The target is a DUF669 domain-containing protein from Prosthecobacter debontii.

Target sequence: MPITFAAQEPRDTTPILLDPGEYDFEIVDAHEGRTDRDSLKLKAGTPKLDLKLRIAGQIYIYDHLFFAQTTYWKIDHLLKSIGKHPGDGEVIELDAFDLIGKRGLARIKVGKSTSTGQPRNEVDAYLWLQGE

Starting nanobody, numbered sequentially along the chain: DVQLVESGGGLVQPGGSLRLSCAASGDISGIIATGWYRQAPGKQRELVATIFSAGFKFYADSVKGRFTISRDNAKNTVYLQMNSLRPEDTAVYYCNANQERGGPDYTEYWGQGTLVTVSS

All structures and binding effects here are computed predictions, not experimental measurements.

The first design makes the substitution Ser53Thr in the binder's CDR2, and it is predicted to be neutral. Serine only grazes the target's Asp76 and Pro86, and threonine makes no lasting contact, so little seems to be at stake. The starting sequence remains the current lead.

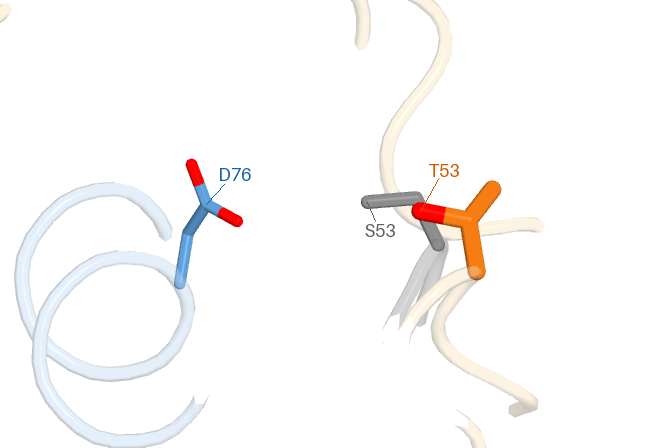
Ser53Thr near the target's Asp76, with the old side chain in gray, the new one in orange and target residues in blue. These views use one predicted model apiece and draw its polar contacts as dashes; a bond that most other predictions lack is treated as absent in the text.

With Phe58Leu and Tyr59Pro together in CDR2, computed binding goes down. Phe58 lies against the target's Glu32, Pro47 and Phe67, while Tyr59 just brushes Glu32. The variant cannot be placed reliably on the target. Either losing the ring or constraining the backbone with proline could be responsible, and neither substitution is kept.

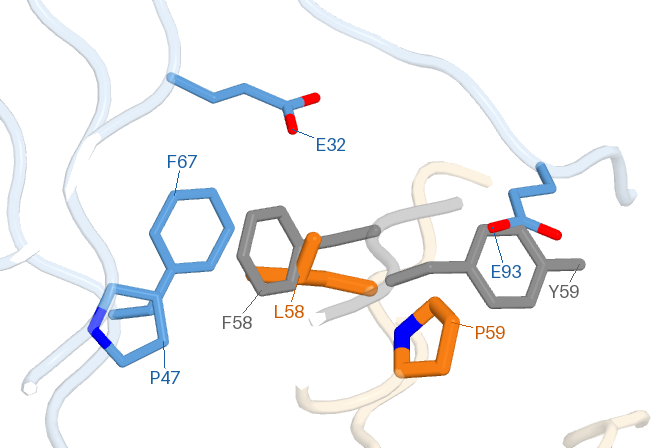
Phe58Leu and Tyr59Pro with the target's Glu32, Pro47, Phe67 and Glu93.

Phe56Ile, also in CDR2, is predicted to diminish binding. The phenylalanine occupies a largely hydrophobic patch formed by the target's Phe67, Leu79, Leu94, Asp95 and Leu99. Isoleucine is also hydrophobic, but it branches close to the backbone and may fit poorly. Its binding geometry is uncertain, and Phe56 stays.

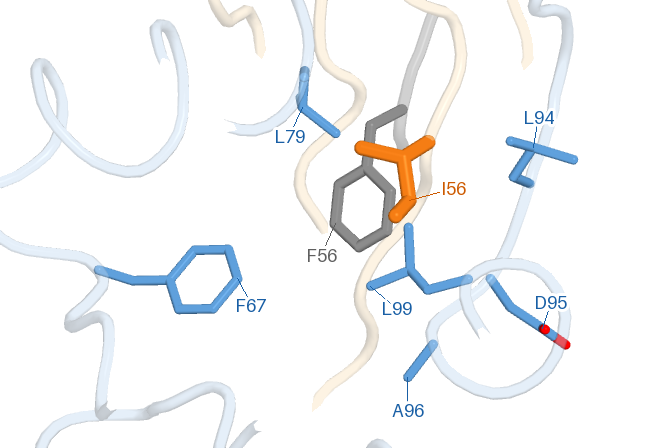
Phe56Ile with the target's Phe67, Leu79, Leu94, Asp95, Ala96 and Leu99.

For Phe58Asn, predicted binding is weaker. A small polar amide replaces the ring that covers the target's Pro47 and Phe67, and no dependable arrangement of the complex emerges. This single substitution suggests that the site needs a broad nonpolar surface, so the current lead keeps Phe58.

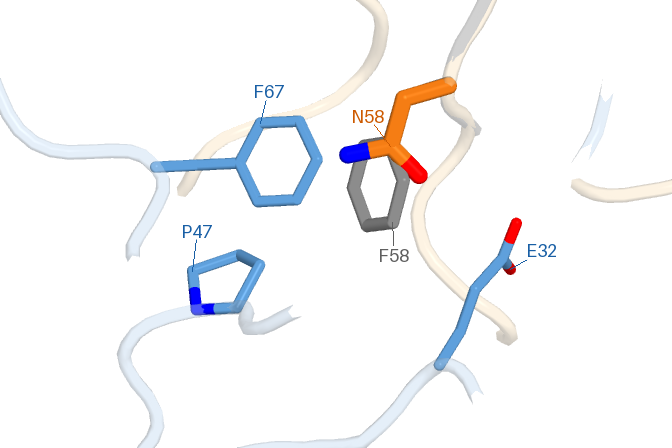
Phe58Asn, overlaid on the earlier design's pose, with the target's Glu32, Pro47 and Phe67.

Ala33Val in CDR1 is computed to be favorable. Alanine has no consistent contact with the target, whereas valine reaches its Tyr72. The added methyl groups probably fill space beside the aromatic ring. This design becomes the current lead.

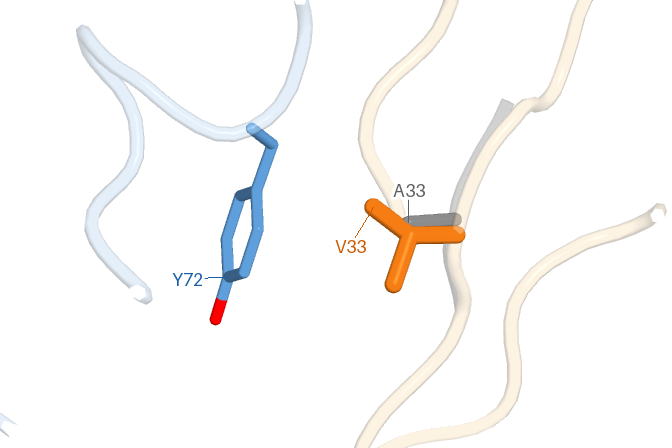
Ala33Val beside the target's Tyr72.

Combining Ile32Leu in CDR1 with Tyr106Leu in CDR3 leaves computed binding about the same. Leu32 keeps isoleucine's contact with the target's Asp76 but loses Tyr72. Leu106 still meets the target's Trp73, without the backbone hydrogen bond to Gln69. The binder's Glu100 loses both a salt bridge to the target's Lys80 and an unfavorable proximity to Asp76, changes that may offset each other. The pair is not carried forward.

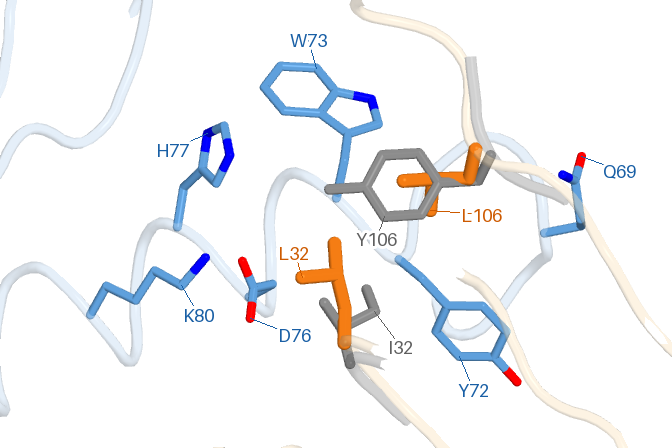
Ile32Leu and Tyr106Leu with the target's Gln69, Tyr72, Trp73, Asp76 and Lys80.

Phe52Val in CDR2 is predicted to be strongly deleterious. Phe52 nestles among the target's Phe67, Tyr72, Ile75 and Leu79. Valine is probably too short to span this hydrophobic cluster, and the model finds no convincing placement for the variant. Phe52 is retained.

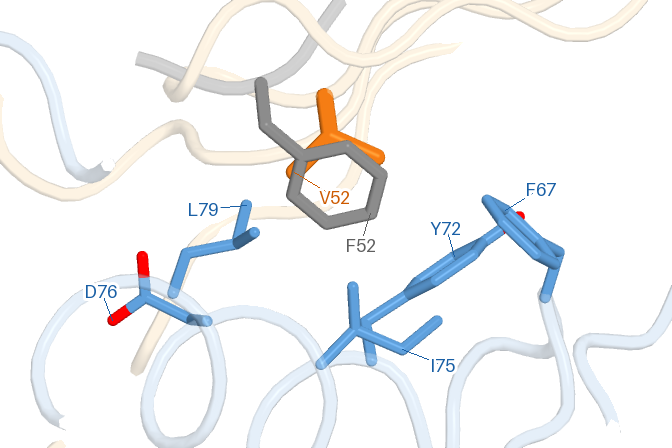
Phe52Val with the target's Phe67, Tyr72, Ile75, Asp76 and Leu79.

When Gly55Ser in CDR2 is paired with Tyr106Leu, computed binding goes down sharply. In the current lead, Gly55 forms a backbone-to-backbone hydrogen bond with the target's Leu94, and Tyr106 engages Gln69 and Trp73. The variant has no trustworthy binding geometry and is dropped. Leu106 was tolerated in another pairing, so suspicion falls on serine, which may crowd the loop or disfavor its conformation, though it is not tested alone.

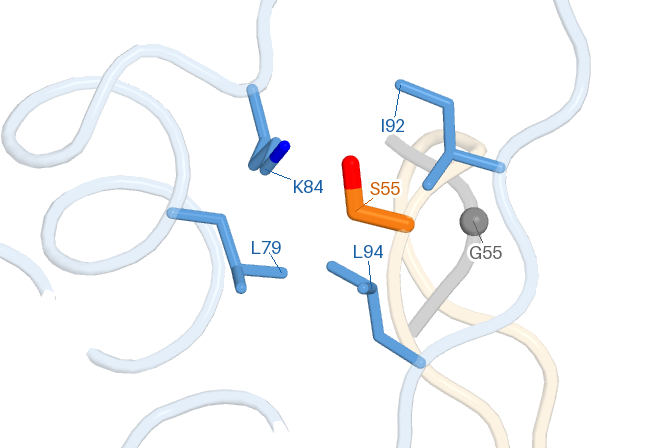
Gly55Ser, overlaid on the earlier design's pose, with the target's Leu79, Lys84, Ile92 and Leu94.

Phe56Leu is predicted to have essentially no effect on binding. Leucine preserves contact with the target's Leu79, Leu94 and Asp95 but gives up Phe67, Ala96 and Leu99. Elsewhere, the binder's Asp61 gains a salt bridge to the target's Arg34. Aromaticity thus appears dispensable at position 56, and the contrast with isoleucine points to shape. The current lead is unchanged.

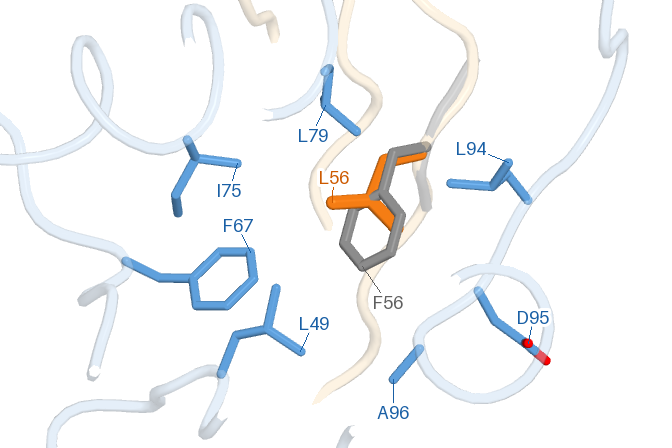
Phe56Leu with the target's Phe67, Ile75, Leu79, Leu94, Asp95 and Ala96.

Predicted binding is much weaker for Phe52Leu together with Asn98Tyr in CDR3. Both original residues touch the target's Tyr72, with Phe52 also contacting Phe67, Ile75 and Leu79. The new complex cannot be modelled with confidence. Losing the ring at 52 is a plausible cause, given the valine result, but added bulk at 98 could contribute. Both are discarded.

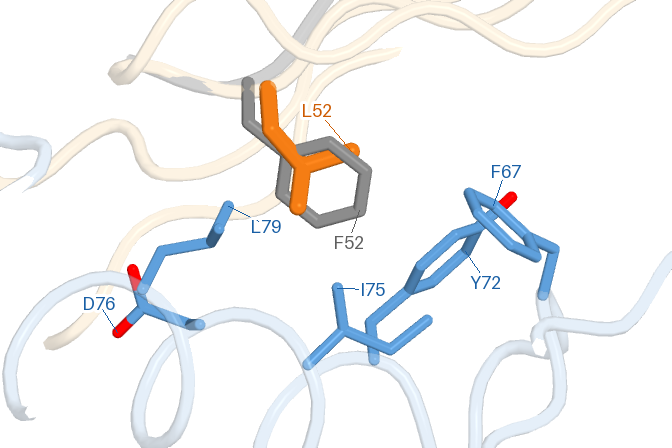
Phe52Leu with the target's Phe67, Tyr72, Ile75, Asp76 and Leu79.

Val33Thr is computed to be unfavorable. Threonine still rests against the target's Tyr72, and the binder's Thr50 even gains contact with Phe67, so the contacts alone do not explain the decline. Threonine has nearly valine's shape with a hydroxyl in place of a methyl, which suggests that polarity is the cost. Val33 stays.

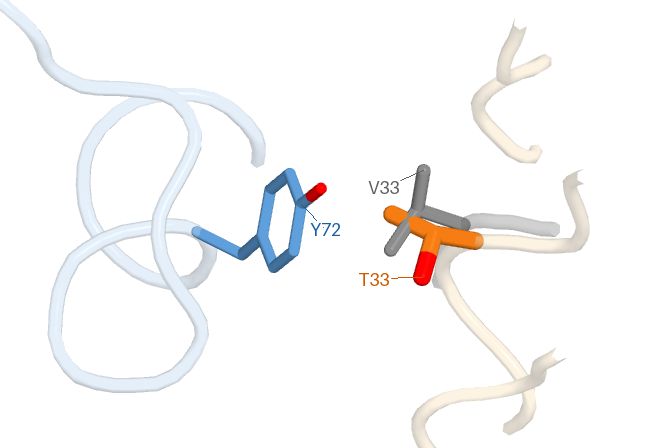
Val33Thr beside the target's Tyr72.

With Val33Ser, computed binding goes down. Serine is smaller and more polar than valine, and it only skims the target's Tyr72. Read alongside alanine and threonine, it implies that this position benefits from both reach and hydrophobicity. The current lead keeps valine.

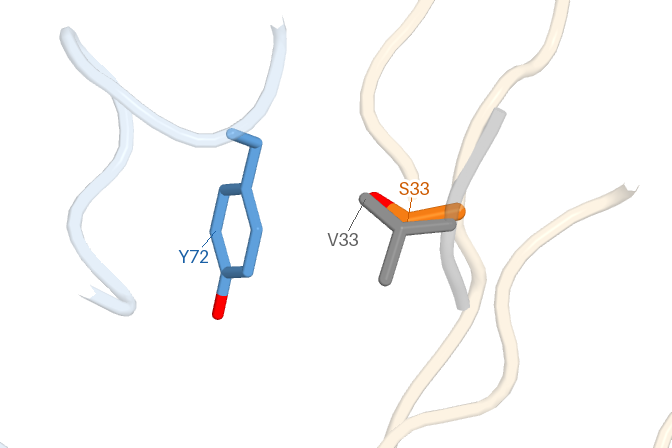
Val33Ser beside the target's Tyr72.

Glu108Asp in CDR3 is predicted to boost binding. Both acids contact the target's Gln69, but with the shorter one, the binder's Tyr37 and Asn96 gain hydrogen bonds to that glutamine. Aspartate may leave Gln69 room to settle among these partners. The salt bridge between the binder's Asp61 and the target's Arg34 also appears, and this design becomes the current lead.

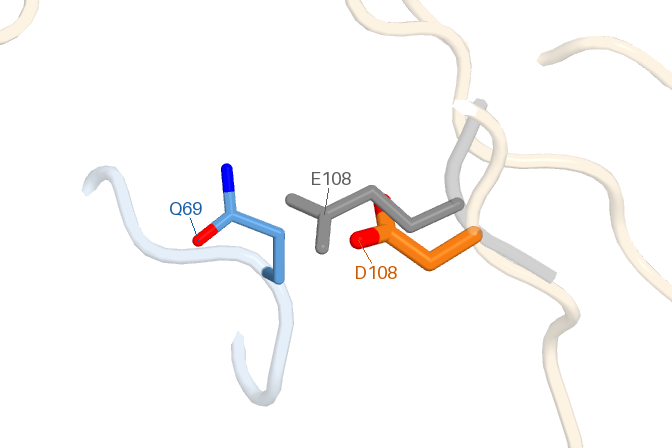
Glu108Asp beside the target's Gln69.

Phe52Trp makes predicted binding far weaker. The binder shifts on the target, and tryptophan holds none of phenylalanine's contacts with the hydrophobic cluster. Also lost are the links from the binder's Thr50, Asp61 and Asn96 to the target's Tyr72, Arg34 and Gln69, respectively. The larger ring probably does not fit, so the site seems to limit size in both directions. Phe52 remains.

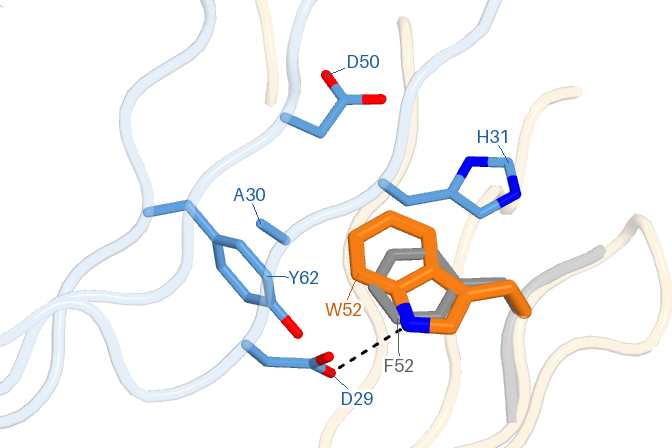
Phe52Trp, with the old binder overlaid on the new pose, and the target's Asp29, Ala30, His31, Asp50 and Tyr62.

The CDR3 pair Asn98Tyr and Glu100Pro is computed to be highly unfavorable. Tyr98 touches the target's Gln69 and Tyr72 but lacks asparagine's hydrogen bond to the Gln69 backbone. Pro100 makes no stable contact, removing the salt bridge to the target's Lys80 along with the repulsion from Asp76. The binder's Ile32 also loses Tyr72. Proline may distort the loop, but the effects cannot be separated, and the pair is set aside.

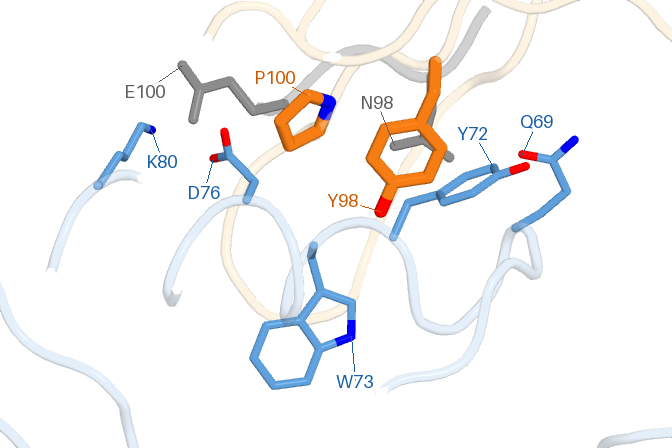
Asn98Tyr and Glu100Pro with the target's Gln69, Tyr72, Trp73, Asp76 and Lys80.

Phe52Val combined with Phe58Tyr is predicted to diminish binding greatly. The two phenylalanines both contact the target's Phe67, and without them the binder's placement is uncertain. Phe52Val caused a large predicted loss by itself, so this design says little about tyrosine at 58. Neither is adopted.

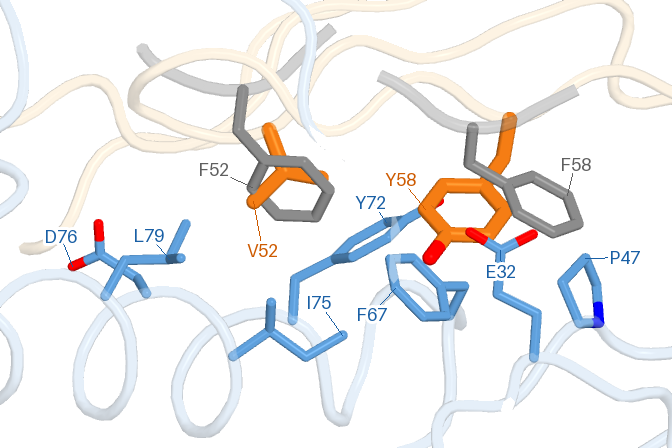
Phe52Val and Phe58Tyr with the target's Glu32, Pro47, Phe67, Tyr72, Ile75 and Leu79.

With Phe56Leu and Tyr59Asp, predicted binding is stronger. Leu56 again contacts the target's Leu79, Leu94 and Asp95 while giving up Phe67 and Leu99. Asp59 lightly brushes the target's Glu32, where tyrosine has no steady contact in the current lead. The binder's Gly55 regains its backbone hydrogen bond to Leu94, although its Asp61 now sits near the like-charged Glu32. Phe56Leu alone was neutral in an earlier background, hinting at a role for Asp59 or the combination, but the contacts offer no clear explanation. Both are kept.

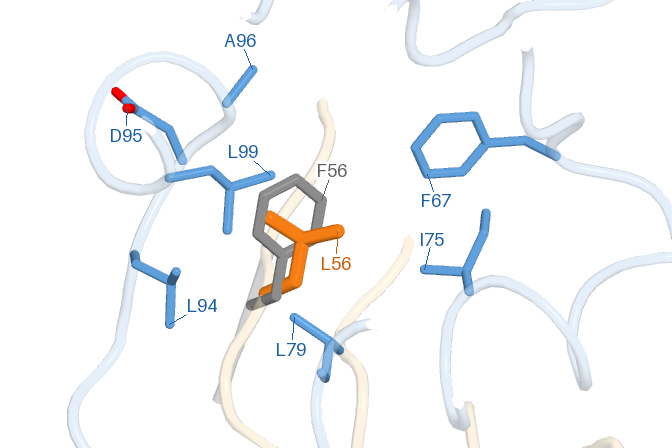
Phe56Leu with the target's Phe67, Ile75, Leu79, Leu94, Asp95 and Leu99.

This last design is the best overall. It carries Ala33Val, Phe56Leu, Tyr59Asp and Glu108Asp, its interface is modelled with confidence, and its predicted binding is far stronger than that of the starting nanobody.

Final sequence: DVQLVESGGGLVQPGGSLRLSCAASGDISGIIVTGWYRQAPGKQRELVATIFSAGLKFDADSVKGRFTISRDNAKNTVYLQMNSLRPEDTAVYYCNANQERGGPDYTDYWGQGTLVTVSS

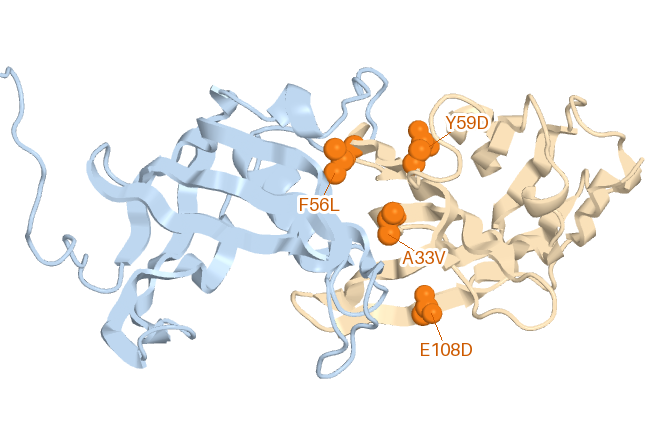
The final complex, with the target in pale blue, the binder in pale orange and side chains that differ from the start as orange spheres.

For this target, the predictions favor well-fitted hydrophobic side chains. The binder's position 52 needs phenylalanine against the target's Phe67, Tyr72, Ile75 and Leu79, and Phe58 is best kept over Pro47 and Phe67. Position 56 accepts leucine or phenylalanine near the target's Leu79 and Leu94, while position 33 prefers nonpolar valine beside Tyr72.

Around this core, the predictions favor the short Asp108 at the target's Gln69, with hydrogen bonds from the binder's Tyr37, Asn96 and Asn98. The final model also joins the backbones of the binder's Gly55 and Lys57 to the target's Leu94. Salt bridges run from the binder's Lys57, Lys64 and Glu100 to the target's Glu93, Glu32 and Lys80, respectively, though their individual value is untested.

The predictions argue against valine or tryptophan at 52, isoleucine at 56, asparagine at 58 and polar residues at 33. Leu52, Ser55, Pro59, Tyr98 and Pro100 also call for caution, although each is seen only alongside another substitution.